Editing a minibinder against a Sphingomonas DUF6894 protein

A phenylalanine on a helix marks this site on the target, a DUF6894 family protein from an unclassified Sphingomonas. Nonpolar strand residues, a polar loop and several charged side chains make up much of the surrounding surface.

Target sequence: MPRYHLHIYNHTGETLDQEGSEYSDIGIARAKAIAGIRSFLSAEVLEGKVDLRGYLDIADDDGTVLERIDFHDAVKIHDI

Starting binder, 77 residues: MSERERLRAELERMREEMKREVRDLLRRRGVRDVMTQTAYYMAVMALIERAEASGDLDALQRRFEELLDEIDEALSQ

Modelled complex:
């Protein structure tokens, strides 16, 4: 199975997925990435804030970025 | 250098050190999930932001030690 790395870039700096994980295709990796982003953003909401600055890169073993997911695109914010 | 500039410089140094301590703790406990790591780094940033607003570096250190204990407890099941 292909190996994907989910690298996170936000206000805390870079959090690099050095080992990566095997998924049968990028669609599964994308679903995992979106679920993860929502998970740590929801924890931040419980503390009374959310910082949508940042993105996650899905990369292959060569370090090629296959897809970039902005945190803003992982959630839908309704405001006034 | 102004007092505010000294506070910001000290907070930046503490932020880097605290992130490093959390990273090392998570590595020792076998945490590989970058989503879990990111959540804890965001918790450190929240402590730094409180200390920037209050100027209370002693409270920052105490709250950080509490965070480390909470991480250990959460990972111990």
């Amino acid at each position: 199975m292909p190996r994907y790395h989910l690298h996170i870039y936000n206000h805390t700096g870079e959090t690099l997925d050095q080992e990566g994980s095997e998924y049968s295709d990028i669609g599964i990796a994308r679903a995992k990435a979106i679920a993860g982003i929502r998970s740590f953003l929801s924890a931040e909401v419980l503390e009374g804030k959310v910082d949508l600055r940042g993105y996650l890169d899905i990369a292959d073993d060569d370090g090629t970025v296959l897809e970039r997911i902005d945190f803003h695109d992982a959630v839908k914010i309704h405001d006034i | 250098m102004s007092e505010r500039e000294r506070l910001r410089a000290e907070l930046e140094r503490m932020r880097e050190e605290m992130k490093r301590e959390v990273r090392d703790l998570l590595r020792r406990r076998g945490v590989r999930d970058v989503m879990t790591q990111t959540a804890y780094y965001m918790a450190v940033m929240a402590l730094i932001e409180r200390a920037e607003a209050s100027g209370d570096l002693d409270a920052l250190q105490r709250r950080f030690e509490e965070l480390l204990d909470e991480i250990d407890e959460a990972l111990s099941q």

The binder meets the target mainly through its second helix. Binder V34, M35 and T38 cover the nonpolar patch around target I8 and F40, while binder Q37, Y41, M42 and M45 follow the loop from target H11 to T15. All structures here are predicted, and every effect on binding is judged from a model's scoring of the interface, not measured. Each step edits the reference, meaning the best design so far, and is compared with it.

Problem: In step 1, what does Q37M/M45Y do to the starting design?

Solution: Computed binding goes down sharply. In the reference, these second-helix residues rest on the target loop, Q37 against T15 and M45 against H11 and T12. The variant cannot be placed reliably, so neither edit can be singled out, and both are dropped.

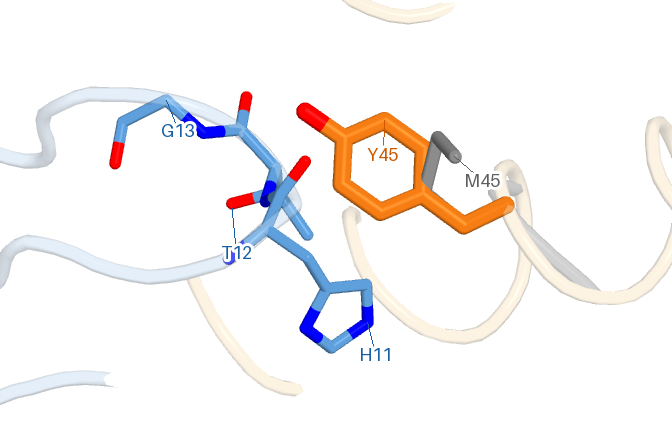
M45Y overlaid on the reference pose near target H11, T12 and G13, with the old side chain gray, the new one orange and target residues blue. The close-ups each come from a single predicted structure, whose polar contacts are dashed; a bond that most other predictions lack is treated as absent in the text.

Problem: How does T38Y, in the second helix, fare in step 2?

Solution: The score is about the same, and threonine stays. Tyrosine keeps the contacts with target I8 and F40, reaches T15 and hydrogen bonds to N10. However, binder K19 loses its bond to the target T12 backbone, and binder M42 leaves target F40 and E44. The gains and losses may cancel.

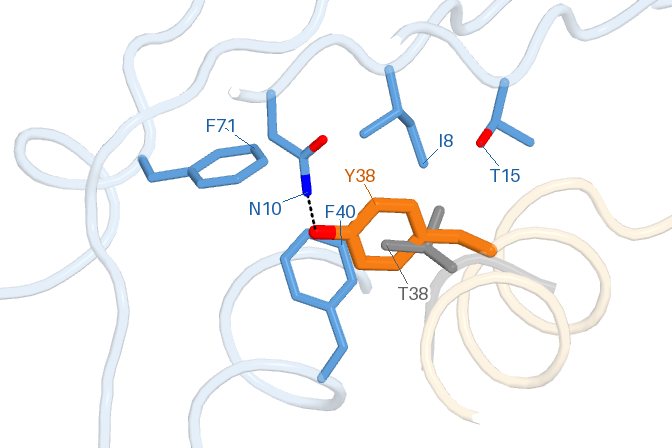
T38Y among target I8, N10, T15 and F40.

Problem: What follows from T38E/S76Q in step 3?

Solution: The pair is expected to reduce affinity and is not kept. Binder E38 still lies against target I8 and F40 and adds hydrogen bonds to N10, T12 and T15. Position 76, in the binder's third helix, has no steady target contact before or after. Burying a charge beside nonpolar residues may cost more than the bonds repay, though that edit is not tested alone.

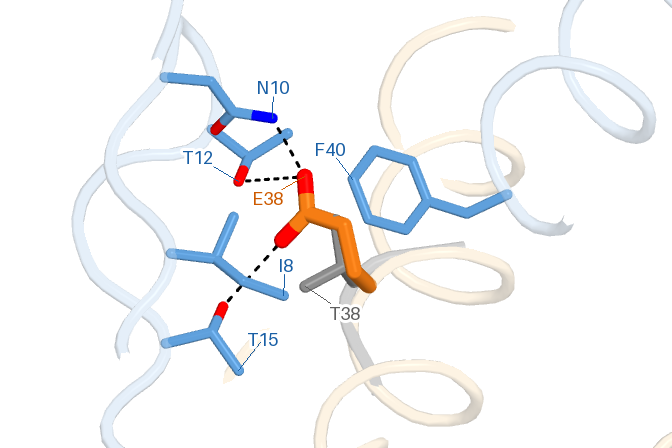
T38E beside target I8, N10, T12, T15 and F40.

Problem: How does T38N/Y41H compare in step 4?

Solution: It is inferior by the score, so the reference stands. Binder N38 hydrogen bonds to target N10 and T15 but gives up F40. Binder H41 touches target T12, as tyrosine does, and also bonds to T15. The new polar contacts may not make up for the lost nonpolar packing.

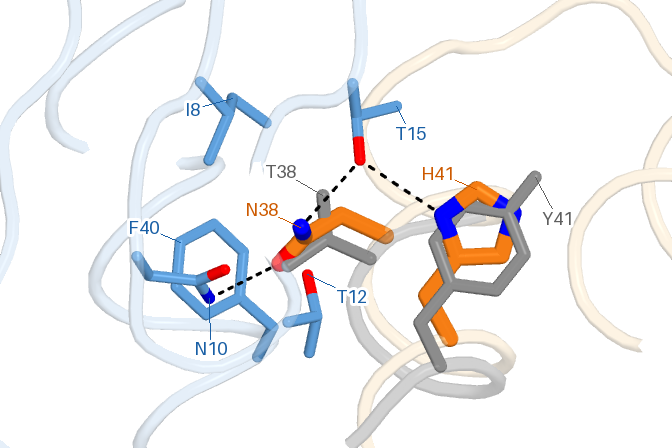
T38N/Y41H with target I8, N10, T12, T15 and F40.

Problem: What does M35F change in step 5?

Solution: Computed binding holds roughly level, and the edit is not adopted. Binder M35 sits on target I8, G36 and F40, and phenylalanine extends that contact to the strand residues L6 and L56. The ring appears to fit this nonpolar patch, but its wider reach brings no clear benefit here.

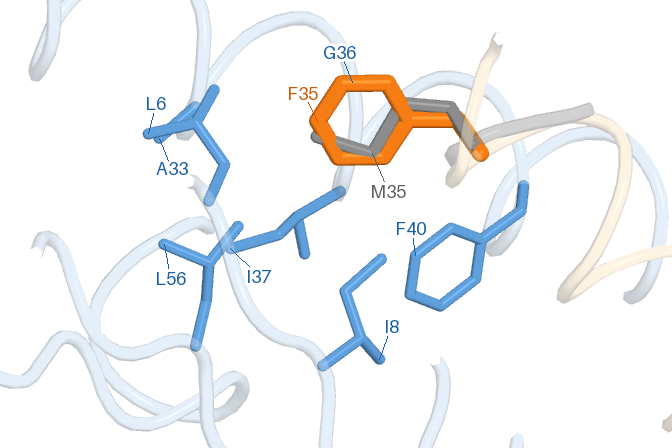
M35F among target L6, I8, G36, F40 and L56.

Problem: Where does K19H/E49W leave the design in step 6?

Solution: It is far inferior by the score and is discarded. In the reference, K19 of the binder's first helix hydrogen bonds to the target T12 backbone, and binder E49 forms a salt bridge with target K49. Histidine is shorter than lysine and tryptophan is uncharged, so both links may suffer, but there is no dependable pose to confirm it.

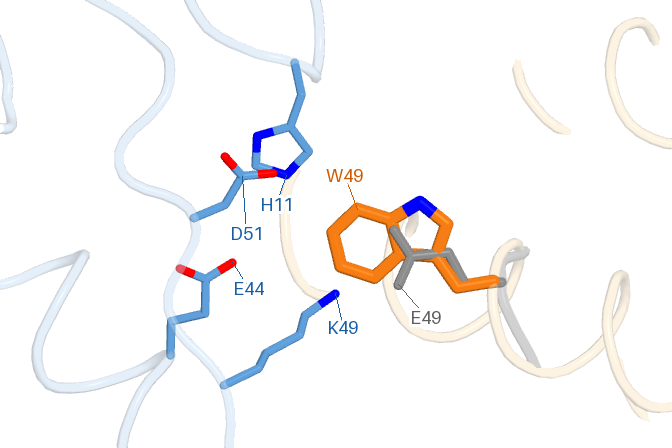
E49W laid onto the reference pose near target H11, E44 and K49.

Problem: What is the effect of M42Q in step 7?

Solution: It is expected to enhance affinity, and the variant becomes the reference. Binder M42 rests against target H11, F40 and E44. Glutamine keeps the F40 and E44 contacts and hydrogen bonds to the F40 backbone. The gain belongs to this lone edit, probably because glutamine offers similar reach with an amide tip that can donate a hydrogen bond.

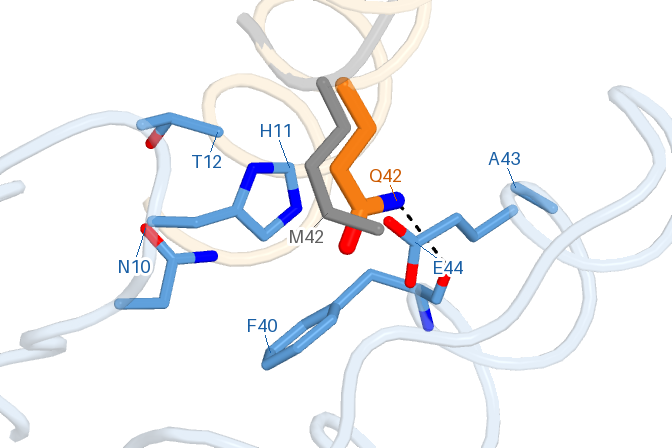
M42Q beside target H11, F40, A43 and E44.

Problem: With binder Q42 in place, how does M35F/A39Q do in step 8?

Solution: Computed binding goes down steeply, and neither edit is kept. Binder F35 gains target I8, A33, I37 and L56 but loses F40. Binder position 39 only grazes target F40 and A43 with either side chain. Meanwhile, binder Q42 trades its bond to the target F40 backbone for one to E44, which suggests that the pair shifts how the helix sits.

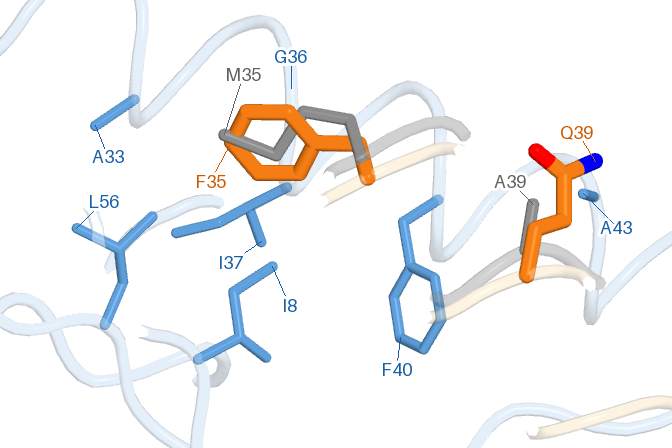
M35F/A39Q with target I8, G36, F40, A43 and L56.

Problem: What comes of K19Y/A43K in step 9?

Solution: A large reduction in affinity is expected, so the reference is unchanged. The pair replaces the lysine that bonds to the target T12 backbone and a second-helix alanine with no steady target contact. The variant's placement is too uncertain to show what happens at either position.

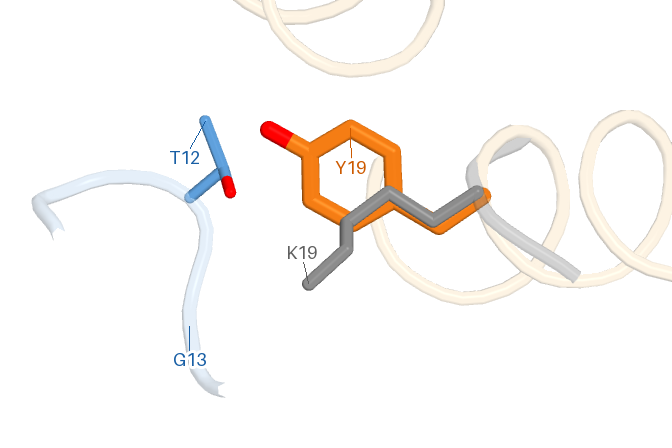
K19Y overlaid on the reference pose beside target T12 and G13.

Problem: How does A43L/M45L turn out in step 10?

Solution: By the score it is much inferior, and it is set aside. Binder L43 just brushes target E47, while binder L45 lies on target H11 and T12 as methionine does. These contacts do not explain so large a loss.

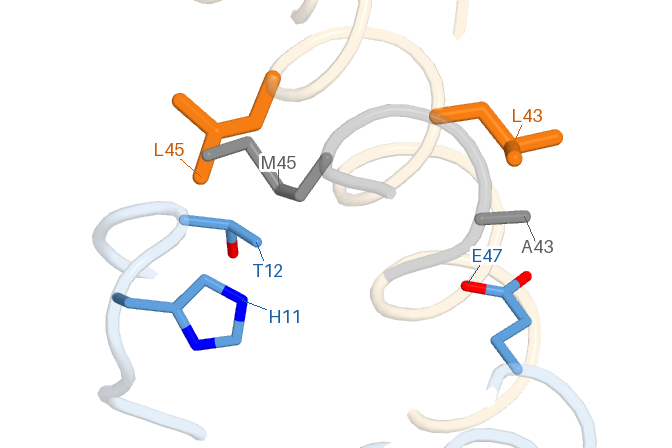
A43L/M45L near target H11, T12 and E47.

Problem: What happens with Q42M/M45N in step 11?

Solution: Computed binding goes far down, and the pair is dropped. Restoring methionine at binder position 42 removes the bond to the target F40 backbone. Binder N45 stays against target H11 and T12 and adds a hydrogen bond to H11. Undoing step 7 probably contributes, but the asparagine's share is unknown.

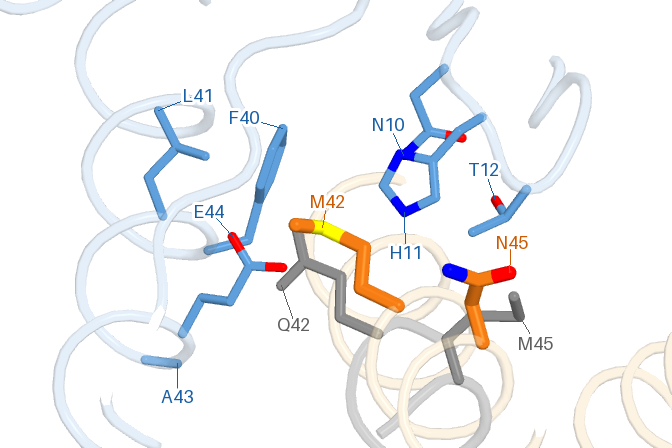
Q42M/M45N with target H11, T12, F40 and E44.

Problem: How does the design respond to Y41D in step 12?

Solution: The edit is expected to reduce affinity greatly and is rejected. Binder Y41 leans on target T12 and T15, whereas the aspartate variant has no convincing pose. Losing the ring could matter, as could bringing a negative charge to a target loop that already carries E14 and D17.

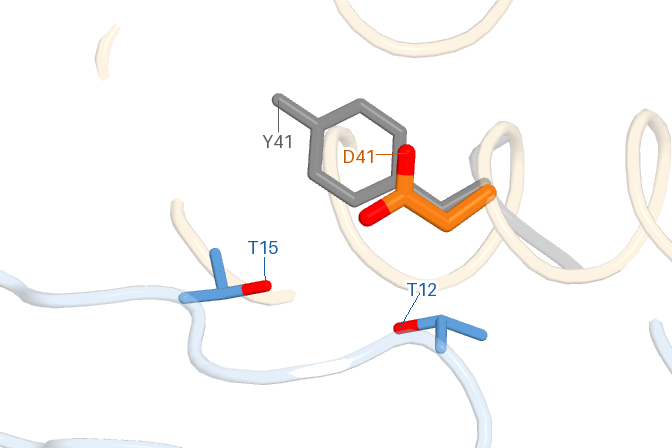
Y41D laid onto the reference pose by target T12 and T15.

Problem: What does R32Y/A46D bring in step 13?

Solution: The variant is far inferior by the score and is not retained. Tyrosine in the binder's loop still touches target E19 but lacks arginine's salt bridge. Binder D46 exchanges alanine's contact with target E47 for a salt bridge to K49, and binder R27 picks up target E19. Yet binder M35 and Q42 both lose target F40, which may outweigh the new charge pairs.

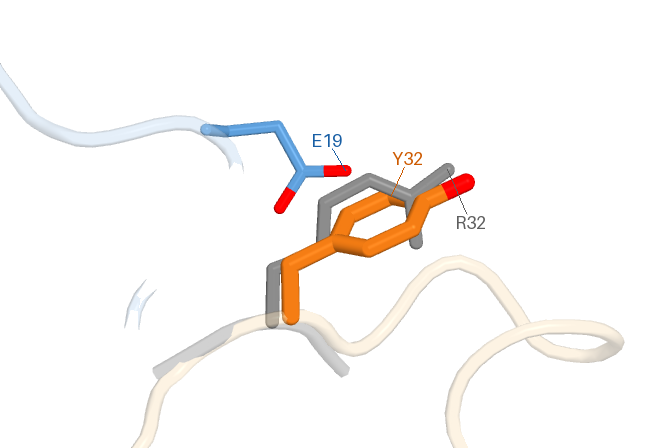
R32Y next to target E19.

Problem: How does R32K/Q42H perform in step 14?

Solution: Computed binding goes down by a wide margin, leaving the reference in place. Binder K32 preserves the salt bridge with target E19. Binder H42 stays against target F40 and E44 but bonds to N10 instead of the F40 backbone. That switch is a plausible cause, although the edits are not separated.

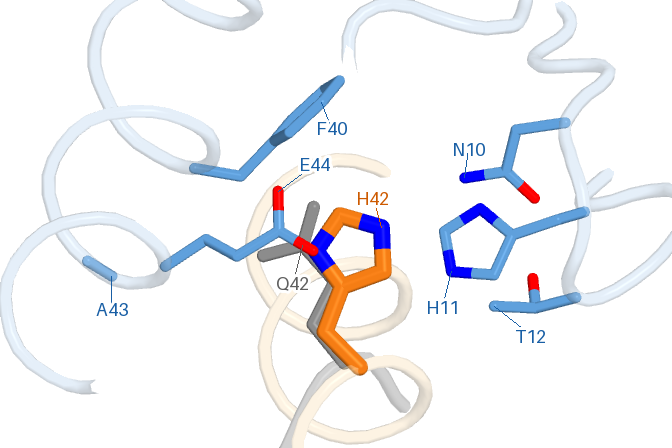
Q42H among target N10, H11, F40 and E44.

Problem: What results from Y41N/A46R in step 15?

Solution: The pair is superior by the score, and both edits enter the reference. Binder N41 keeps target T12 and replaces tyrosine's packing on T15 with a hydrogen bond. Binder R46 retains the contact with target E47 and adds a salt bridge to E44, a natural match for this acidic stretch of helix. Elsewhere, binder R27 pairs with target E19, and binder V34 leaves target T15. Either edit may supply the gain, but position 41 evidently can do without a ring, making charge the likelier trouble in step 12.

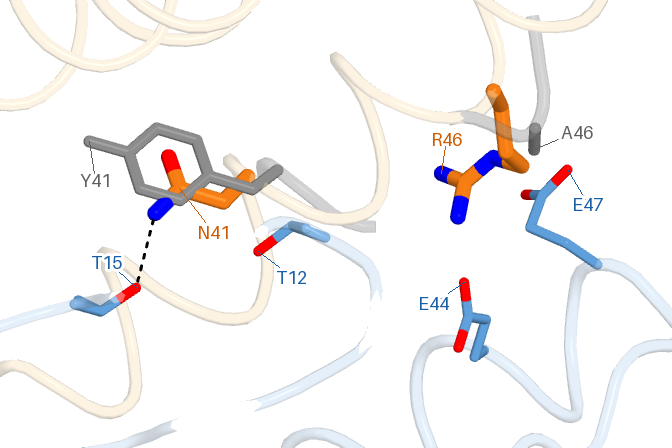
Y41N/A46R with target T12, T15, E44 and E47.

Problem: Where does M45K/R46K lead in step 16?

Solution: Affinity is expected to fall sharply, and neither lysine is kept. In the reference, binder M45 covers target H11 and T12, and binder R46 pairs with target E44. A charge may sit poorly at position 45, or lysine may stand in badly for arginine, but no trustworthy pose emerges to decide.

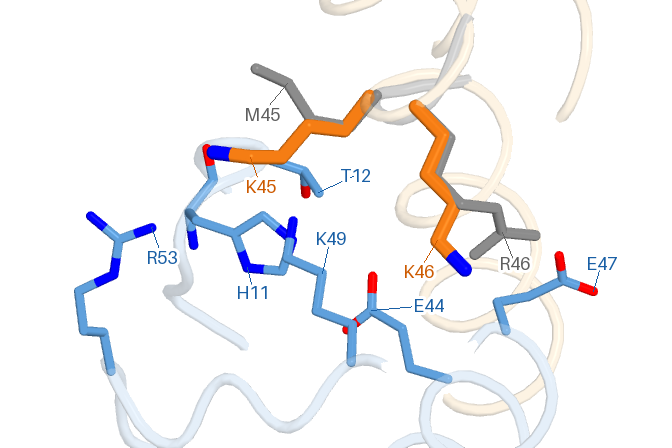
M45K/R46K overlaid on the reference pose near target H11, T12, E44 and E47.

Problem: What does M35F/Q37E do in step 17?

Solution: Computed binding goes up, and both edits are carried forward. Binder F35 keeps target I8, G36 and F40 while adding L6, K32 and L56. Binder E37 rests on target T15, as glutamine does. Binder R23 also gains a hydrogen bond to the target L16 backbone, and binder V34 returns to target T15. Fuller packing may help, but M35F alone is neutral in step 5, so the gain may depend on Q37E or on the edits adopted since then.

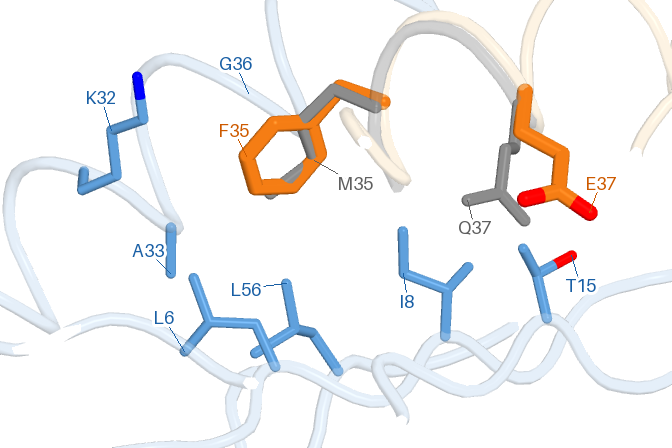
M35F/Q37E among target L6, I8, T15, K32, G36 and L56.

The best design overall carries M35F/Q37E/Y41N/M42Q/A46R. It is far superior to the start by the score, and its interface is predicted with confidence.

Final sequence: MSERERLRAELERMREEMKREVRDLLRRRGVRDVFTETAYNQAVMRLIERAEASGDLDALQRRFEELLDEIDEALSQ

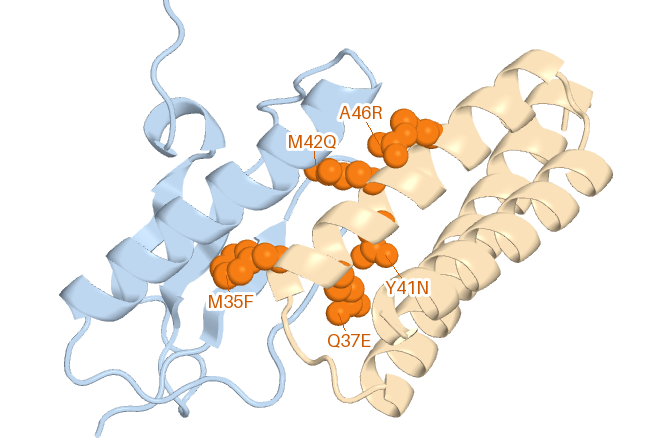
The final complex, with the target pale blue, the binder pale orange and side chains that differ from the start as orange spheres.

The predictions favor a binder helix that covers the nonpolar patch around target I8 and F40, using valine at binder position 34, phenylalanine or methionine at 35 and threonine at 38. Further along, they favor neutral amides, with binder N41 bonding to target T15 and binder Q42 to the target F40 backbone. Glutamine at 42 is the only gain traced to a single edit. Methionine is the safest choice at 45, over target H11 and T12, since every replacement fares much worse, though always alongside another edit.

Around this core, the favored design matches charges: binder R46 with target E44, binder E49 with target K49 and binder R27 with target E19. Binder K19 and R23 hold the backbone of the target loop. The predictions argue against aspartate at 41 and, less directly, against glutamate at 38 or bulkier residues at 39 and 43. They also warn against adding hydrogen bonds or salt bridges at the expense of contact with target F40.